User: The target is spore coat protein Y from an unclassified Geomicrobium, with this sequence: MKSFHCHSCSSCSKNTCSCVCETLKGIAKEQDRVQKSCGNGCYEKLLNPEPVYDTVPLILTTNMNRLLYALGDTREGESFITVFFRVDRVDGNCAVLELLRPFPELEIPAGMADVPLNQVVRNNDLLLVRTGQCTIVDCECLCTLKCLDPSFVE

The starting design is a 78-residue minibinder: SREARMRRDARELIRYYLDEFVRLKREGASWQELRYLAQRALKAFERFPSDLVEEIFREEHGPEIEEFARLLERVRNE

In silico complex, binder last:
Amino acid sequence: MKSFHCHSCSSCSKNTCSCVCETLKGIAKEQDRVQKSCGNGCYEKLLNPEPVYDTVPLILTTNMNRLLYALGDTREGESFITVFFRVDRVDGNCAVLELLRPFPELEIPAGMADVPLNQVVRNNDLLLVRTGQCTIVDCECLCTLKCLDPSFVE
Amino acid sequence: SREARMRRDARELIRYYLDEFVRLKREGASWQELRYLAQRALKAFERFPSDLVEEIFREEHGPEIEEFARLLERVRNE
Repeated sequence: MKSFHCHSCSSCSKNTCSCVCETLKGIAKEQDRVQKSCGNGCYEKLLNPEPVYDTVPLILTTNMNRLLYALGDTREGESFITVFFRVDRVDGNCAVLELLRPFPELEIPAGMADVPLNQVVRNNDLLLVRTGQCTIVDCECLCTLKCLDPSFVE
Repeated sequence: SREARMRRDARELIRYYLDEFVRLKREGASWQELRYLAQRALKAFERFPSDLVEEIFREEHGPEIEEFARLLERVRNE
């Protein structure tokens, strides 16, 4: 009998490439619920209450366990590279991912042999900033998803 | 070097929040939205030595960064 035929990473589920996709949907729903926690939108009228975390920062891999990278733009025409994302929404098999800009900037050596994830996370001052810039990925091309601490995100 | 990288990161972070400030002003943001941005910026800038941040603000010129600096000072003194 034929296996499923969607183009997916070798580590995805063979019945559906939906485990990462379903997790992204769940994360998006929880992020949306947090944004609505103030009831009828009177949040700012309540004397600027302390913010709650509204973002689960993500690291994703594609086939062959390669990190998903994206280029973002600064307003002055410069670029930044990121491996950190916030899911905005999932429409069918399309995940809309917002780029999170890292501070300090990642050092990605030419030829990228390894991701310095442990060094970046273990650096004592990682800050991730929402950019409003998005990329679209095919959920079925995503192999792994790692959630990072929401406190990294401003 | 690490110090050169730290300075570059601080400049980019300051520039990021300045650009957000300009955008919010252009969009007619409320004072509470601007105050919230300033609070977030001040917290984010604590990642860097304060004298480095002050030096970068002195190097940058223009009415927008001057207005942003005044907002930050106002919010810092709350």

Where does it sit on the target?

Model: Every structure and binding outcome here is computed, not measured. The site centres on strands carrying the target's Arg101, Phe103, Leu127 and Val129, bordered by loops with many acidic residues. The binder meets it with two helices.

User: What happens in the first step, with alanine in place of the binder's Arg47?

Model: Predicted affinity decreases. Arg47, in the second helix, rests against the target's Leu127, and with alanine the binder cannot be placed reliably. A methyl group is probably too short to replace that contact.

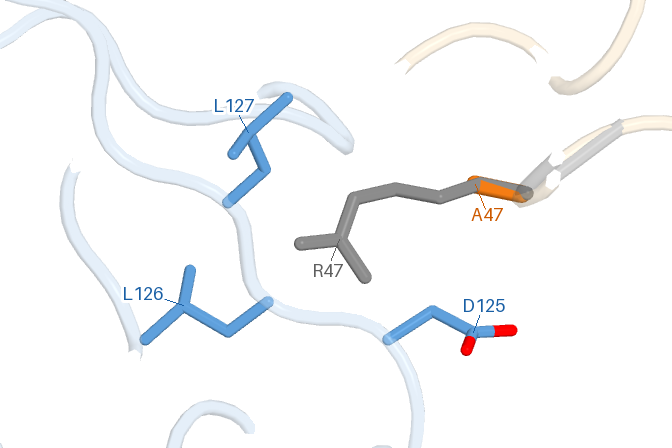
Alanine (orange) in place of Arg47 (gray), overlaid on the earlier pose, with target Asp125, Leu126 and Leu127 in blue. Here and below, any dashes link polar atoms that lie close in one sampled model; the description keeps to bonds found in a majority of the models.

User: And glutamine in place of Leu13?

Model: This mutation lowers predicted affinity. Leu13, in the first helix, lies against the target's Phe103 and Leu127. The variant's pose is uncertain, but a polar amide plausibly suits that hydrophobic patch poorly.

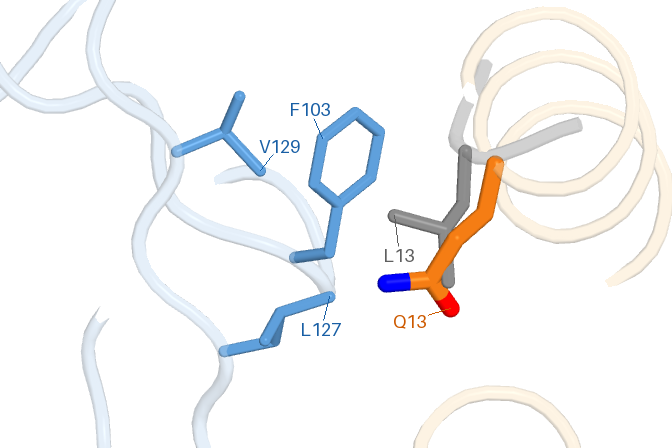
Glutamine in place of Leu13, with target Phe103, Leu127 and Val129.

User: What about lysine in place of Arg26?

Model: Predicted affinity is about the same. Neither side chain at this first-helix position keeps steady contact with the target, and Arg26 stays.

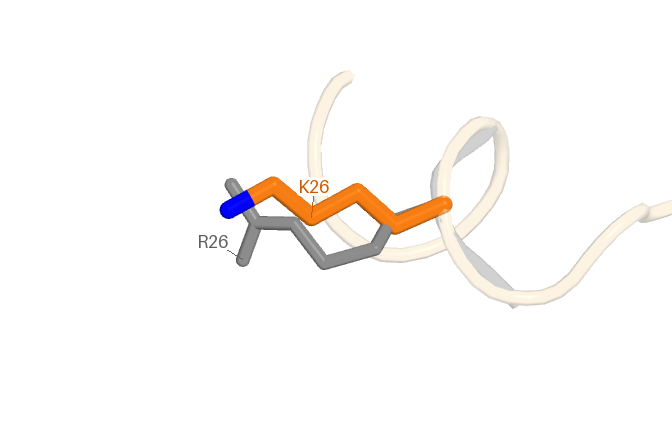
Lysine in place of Arg26, with the old binder overlaid on the new pose and no target residue close enough to draw.

User: How does methionine in place of Leu13 fare?

Model: There is a decrease in predicted affinity. Leucine's packing against the target's Phe103 and Leu127 again gives way to an uncertain pose. Since methionine is hydrophobic too, the two mutations together suggest that leucine's branched shape matters.

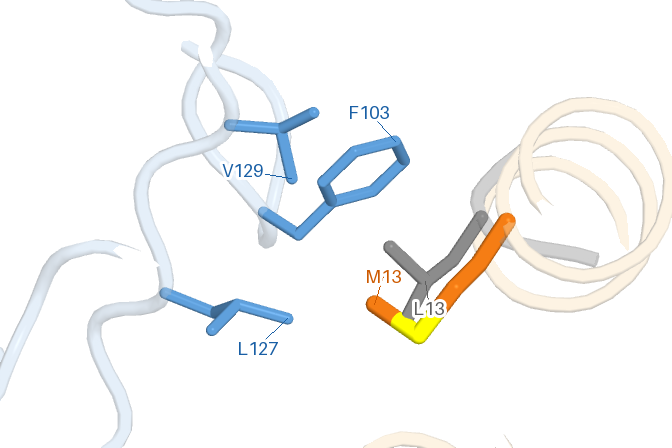
Methionine in place of Leu13, with target Phe103, Leu127 and Val129.

User: What does phenylalanine in place of Tyr36 do?

Model: It leaves predicted affinity essentially unchanged. Either ring reaches from the second helix to the target's Pro51, so the hydroxyl appears to add little. Tyr36 is retained.

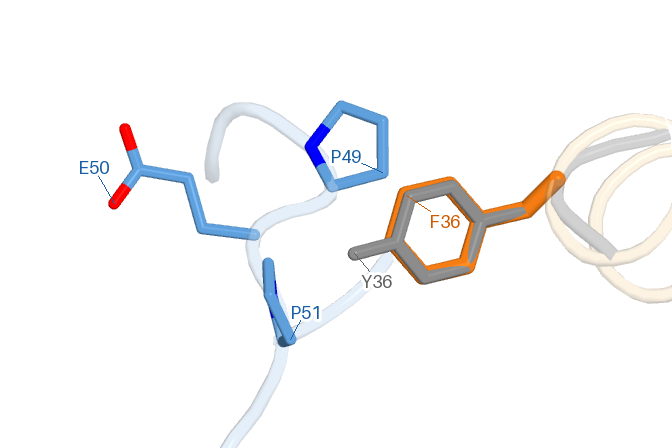
Phenylalanine in place of Tyr36, with the old binder overlaid on the new pose beside target Pro49, Glu50 and Pro51.

User: And leucine in place of Arg5?

Model: Predicted affinity holds roughly level. Arg5, early in the first helix, forms a salt bridge with the target's Glu107. Leucine cannot do that, and its pose is uncertain, so the contacts do not explain the result. Arg5 stays.

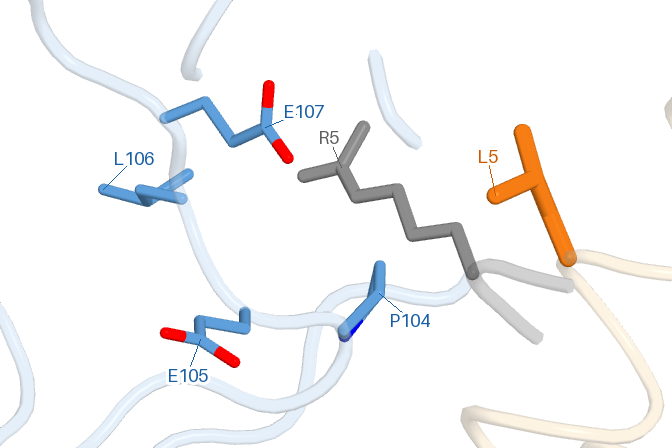
Leucine in place of Arg5, with target Pro104, Glu105, Leu106 and Glu107.

User: What follows from glutamate in place of Tyr16?

Model: Predicted affinity decreases. Tyr16, in the first helix, leans on the target's Val129, whereas the variant has no dependable placement. Trading a broad ring for a charge beside a hydrophobic residue is the likely cost.

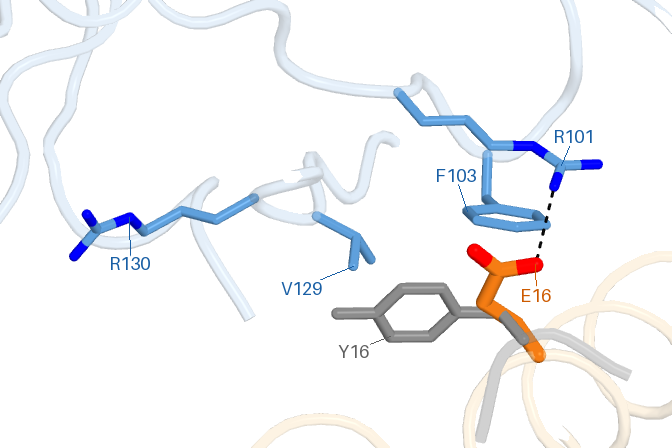
Glutamate in place of Tyr16, with target Arg101, Phe103, Val129 and Arg130.

User: How about arginine in place of Lys25?

Model: Predicted affinity hardly moves. This first-helix position makes no lasting target contact with either residue. The starting sequence is still the best design so far.

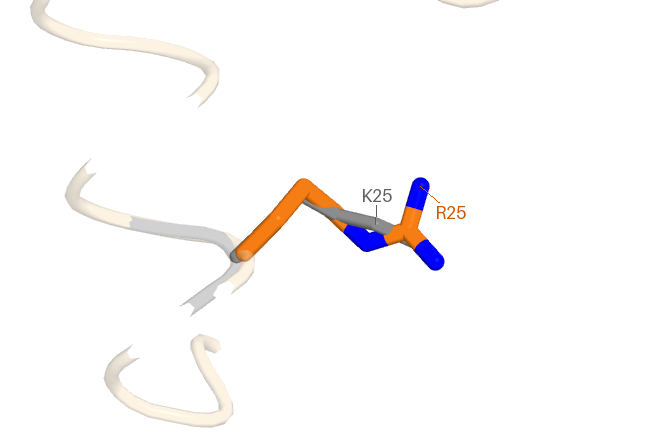
Arginine in place of Lys25, with the old binder overlaid on the new pose and no target residue close enough to draw.

User: What happens with tyrosine in place of Arg15?

Model: Predicted affinity increases. Arg15, in the first helix, has no steady partner on the target, but tyrosine settles against the target's Arg75. An aromatic ring offers arginine a flat surface without a repelling positive charge, which may explain the gain. Tyr15 is carried forward.

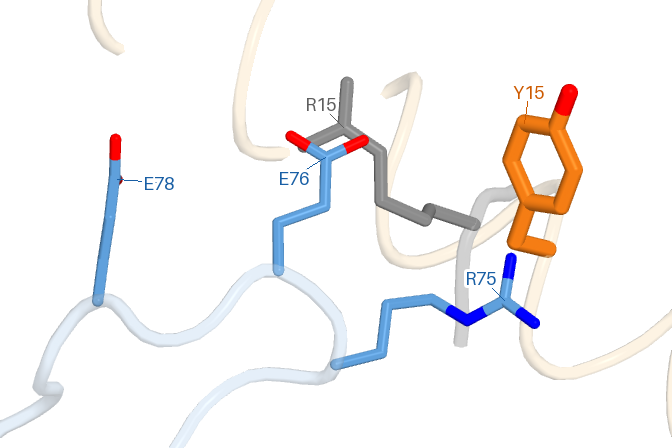
Tyrosine in place of Arg15, with target Arg75, Glu76 and Glu78.

User: On that design, what does leucine in place of Asp9 do?

Model: It brings a large decrease in predicted affinity. Asp9, in the first helix, touches the target's Phe103 and hydrogen bonds to the backbone of Glu105, despite the like charge nearby. With leucine, no reliable pose emerges. Its side chain cannot make that bond, which seems to matter more than relief from repulsion.

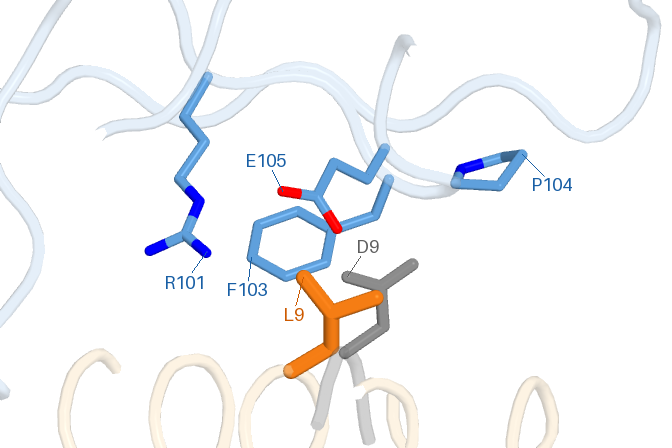
Leucine in place of Asp9, with target Arg101, Phe103, Pro104 and Glu105.

User: And tyrosine in place of Phe48?

Model: Predicted affinity increases greatly. Phe48, in a binder loop, has no steady target contact, and tyrosine only grazes the target's Phe103 and Pro104. Elsewhere, binder Asp9 gains a salt bridge to target Arg101 and packing against Glu105, while binder Glu12 gains a hydrogen bond to the backbone of target Arg75. Salt bridges from binder Arg5 to target Glu107 and from binder Arg8 to target Glu105 are lost.

Tyrosine's own contact seems too light to explain the gain, so the hydroxyl may act by shifting how the first helix sits. Tyr48 joins Tyr15 in the best design so far.

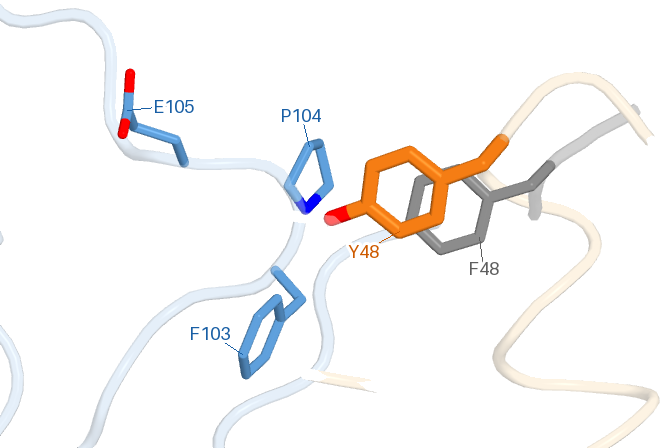
Tyrosine in place of Phe48, with target Phe103, Pro104 and Glu105.

User: What about arginine in place of that Tyr48?

Model: Predicted affinity decreases sharply. Arginine does lie against the target's Phe103, and binder Arg8 regains its bridge to target Glu105. However, binder Glu12 loses a hydrogen bond to the backbone of target Glu76, and binder Arg47 comes away from Phe103. This position may matter mainly through its effect on other contacts. Tyr48 stays.

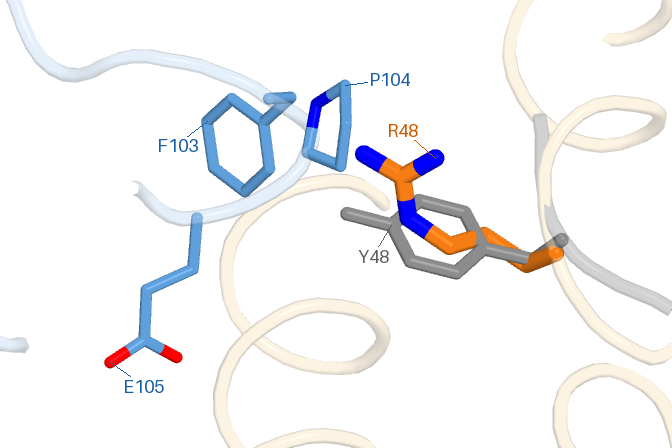
Arginine in place of Tyr48, with target Phe103, Pro104 and Glu105.

User: How does aspartate in place of Glu12 turn out?

Model: This step increases predicted affinity. From the first helix, Glu12 touches the target's Thr74, Arg75, Arg101 and Phe103, and hydrogen bonds to the backbone of Arg75 and Glu76. The shorter aspartate keeps only the packing against Arg101 and Phe103 and the salt bridge to Arg101. It also no longer sits close to the negative charge of target Glu76, which may outweigh the lost bonds. Asp12 is carried forward.

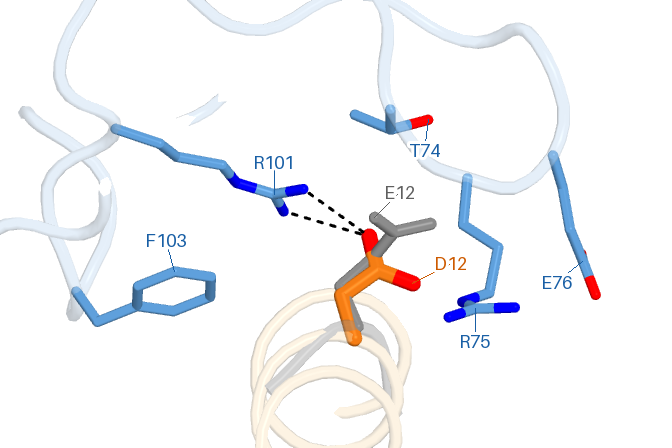
Aspartate in place of Glu12, with target Thr74, Arg75, Glu76, Arg101 and Phe103.

User: And valine in place of Arg47?

Model: Against the best design so far, predicted affinity decreases. Arg47 now lies along the target's Phe103 and Leu127 and hydrogen bonds to the backbone of Phe103 and Asp125, while valine touches only Pro104. New contacts from binder Arg2 to target Glu107 and from binder Tyr48 to target Phe103 apparently do not compensate. Like alanine, valine lacks arginine's reach and side-chain hydrogen bond donors.

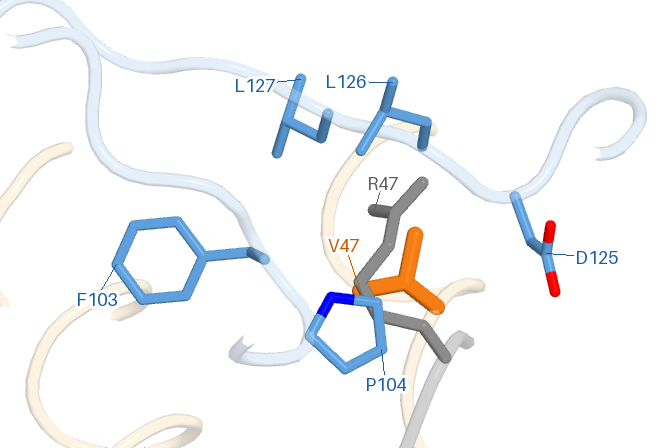
Valine in place of Arg47, with target Phe103, Pro104, Asp125, Leu126 and Leu127.

User: What comes of phenylalanine in place of Arg40?

Model: A steep decrease in predicted affinity follows. Arg40, in the second helix, rests against the target's Glu154 and forms a salt bridge with it, whereas phenylalanine merely brushes it. Losing that charge pair is the likely cause, even though binder Arg2 gains a bridge to target Glu107.

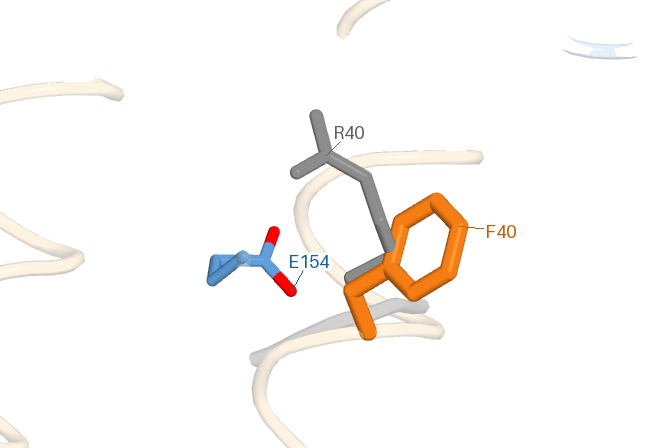
Phenylalanine in place of Arg40, with target Glu154.

User: What about glutamate in place of Arg11?

Model: Predicted affinity stays about level. Arg11, in the first helix, pairs with the target's Glu76 but also sits near its positive Arg75. Glutamate makes no steady contact, and binder Arg2 picks up a bridge to target Glu107. The lost attraction and lost repulsion may roughly cancel. Arg11 is kept.

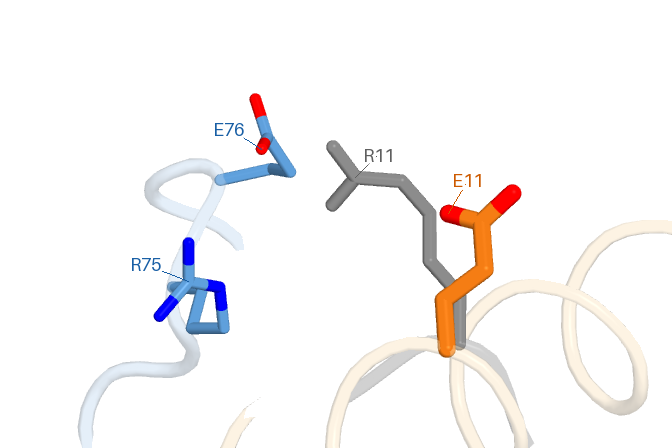
Glutamate in place of Arg11, with target Arg75 and Glu76.

User: Which design is best overall?

Model: It is the one with tyrosine in place of Arg15, tyrosine in place of Phe48 and aspartate in place of Glu12. Its predicted affinity is far higher than the starting design's, and its interface is modelled with confidence. Its sequence is: SREARMRRDARDLIYYYLDEFVRLKREGASWQELRYLAQRALKAFERYPSDLVEEIFREEHGPEIEEFARLLERVRNE

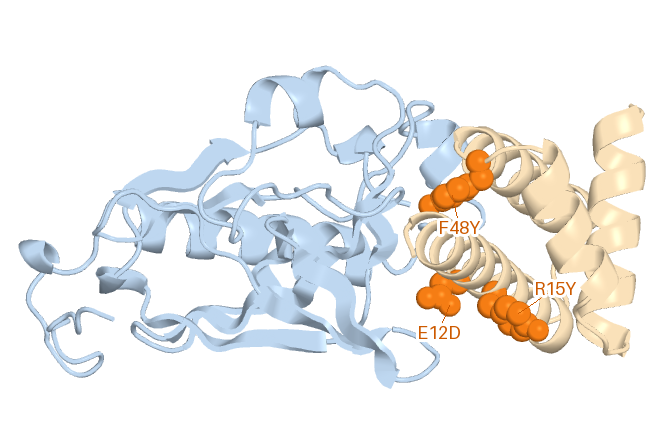
The whole final complex, with the target pale blue, the binder pale orange and the mutated side chains as orange spheres.

User: So what does this target want from a binder?

Model: The predictions favor a hydrophobic centre surrounded by well-placed polar groups. In the binder's first helix, that means leucine at 13 against the target's Phe103 and Leu127, tyrosine at 16 against Val129, and tyrosine at 15 against Arg75. Short acidic side chains at binder positions 9 and 12 pair with target Arg101, and the one at 9 also bonds to the backbone of Glu105.

In the second helix, they favor arginine at 40 for the target's Glu154, and arginine at 47 to reach the backbone of Phe103 and Asp125. At loop position 48, beside target Pro104, tyrosine is strongly preferred to phenylalanine or arginine.

The predictions argue most against leucine at 9, phenylalanine at 40 and arginine at 48, and also against glutamine or methionine at 13, glutamate at 16 and small side chains at 47. The mutations tried at binder positions 5, 11, 25, 26 and 36 make little difference to predicted affinity.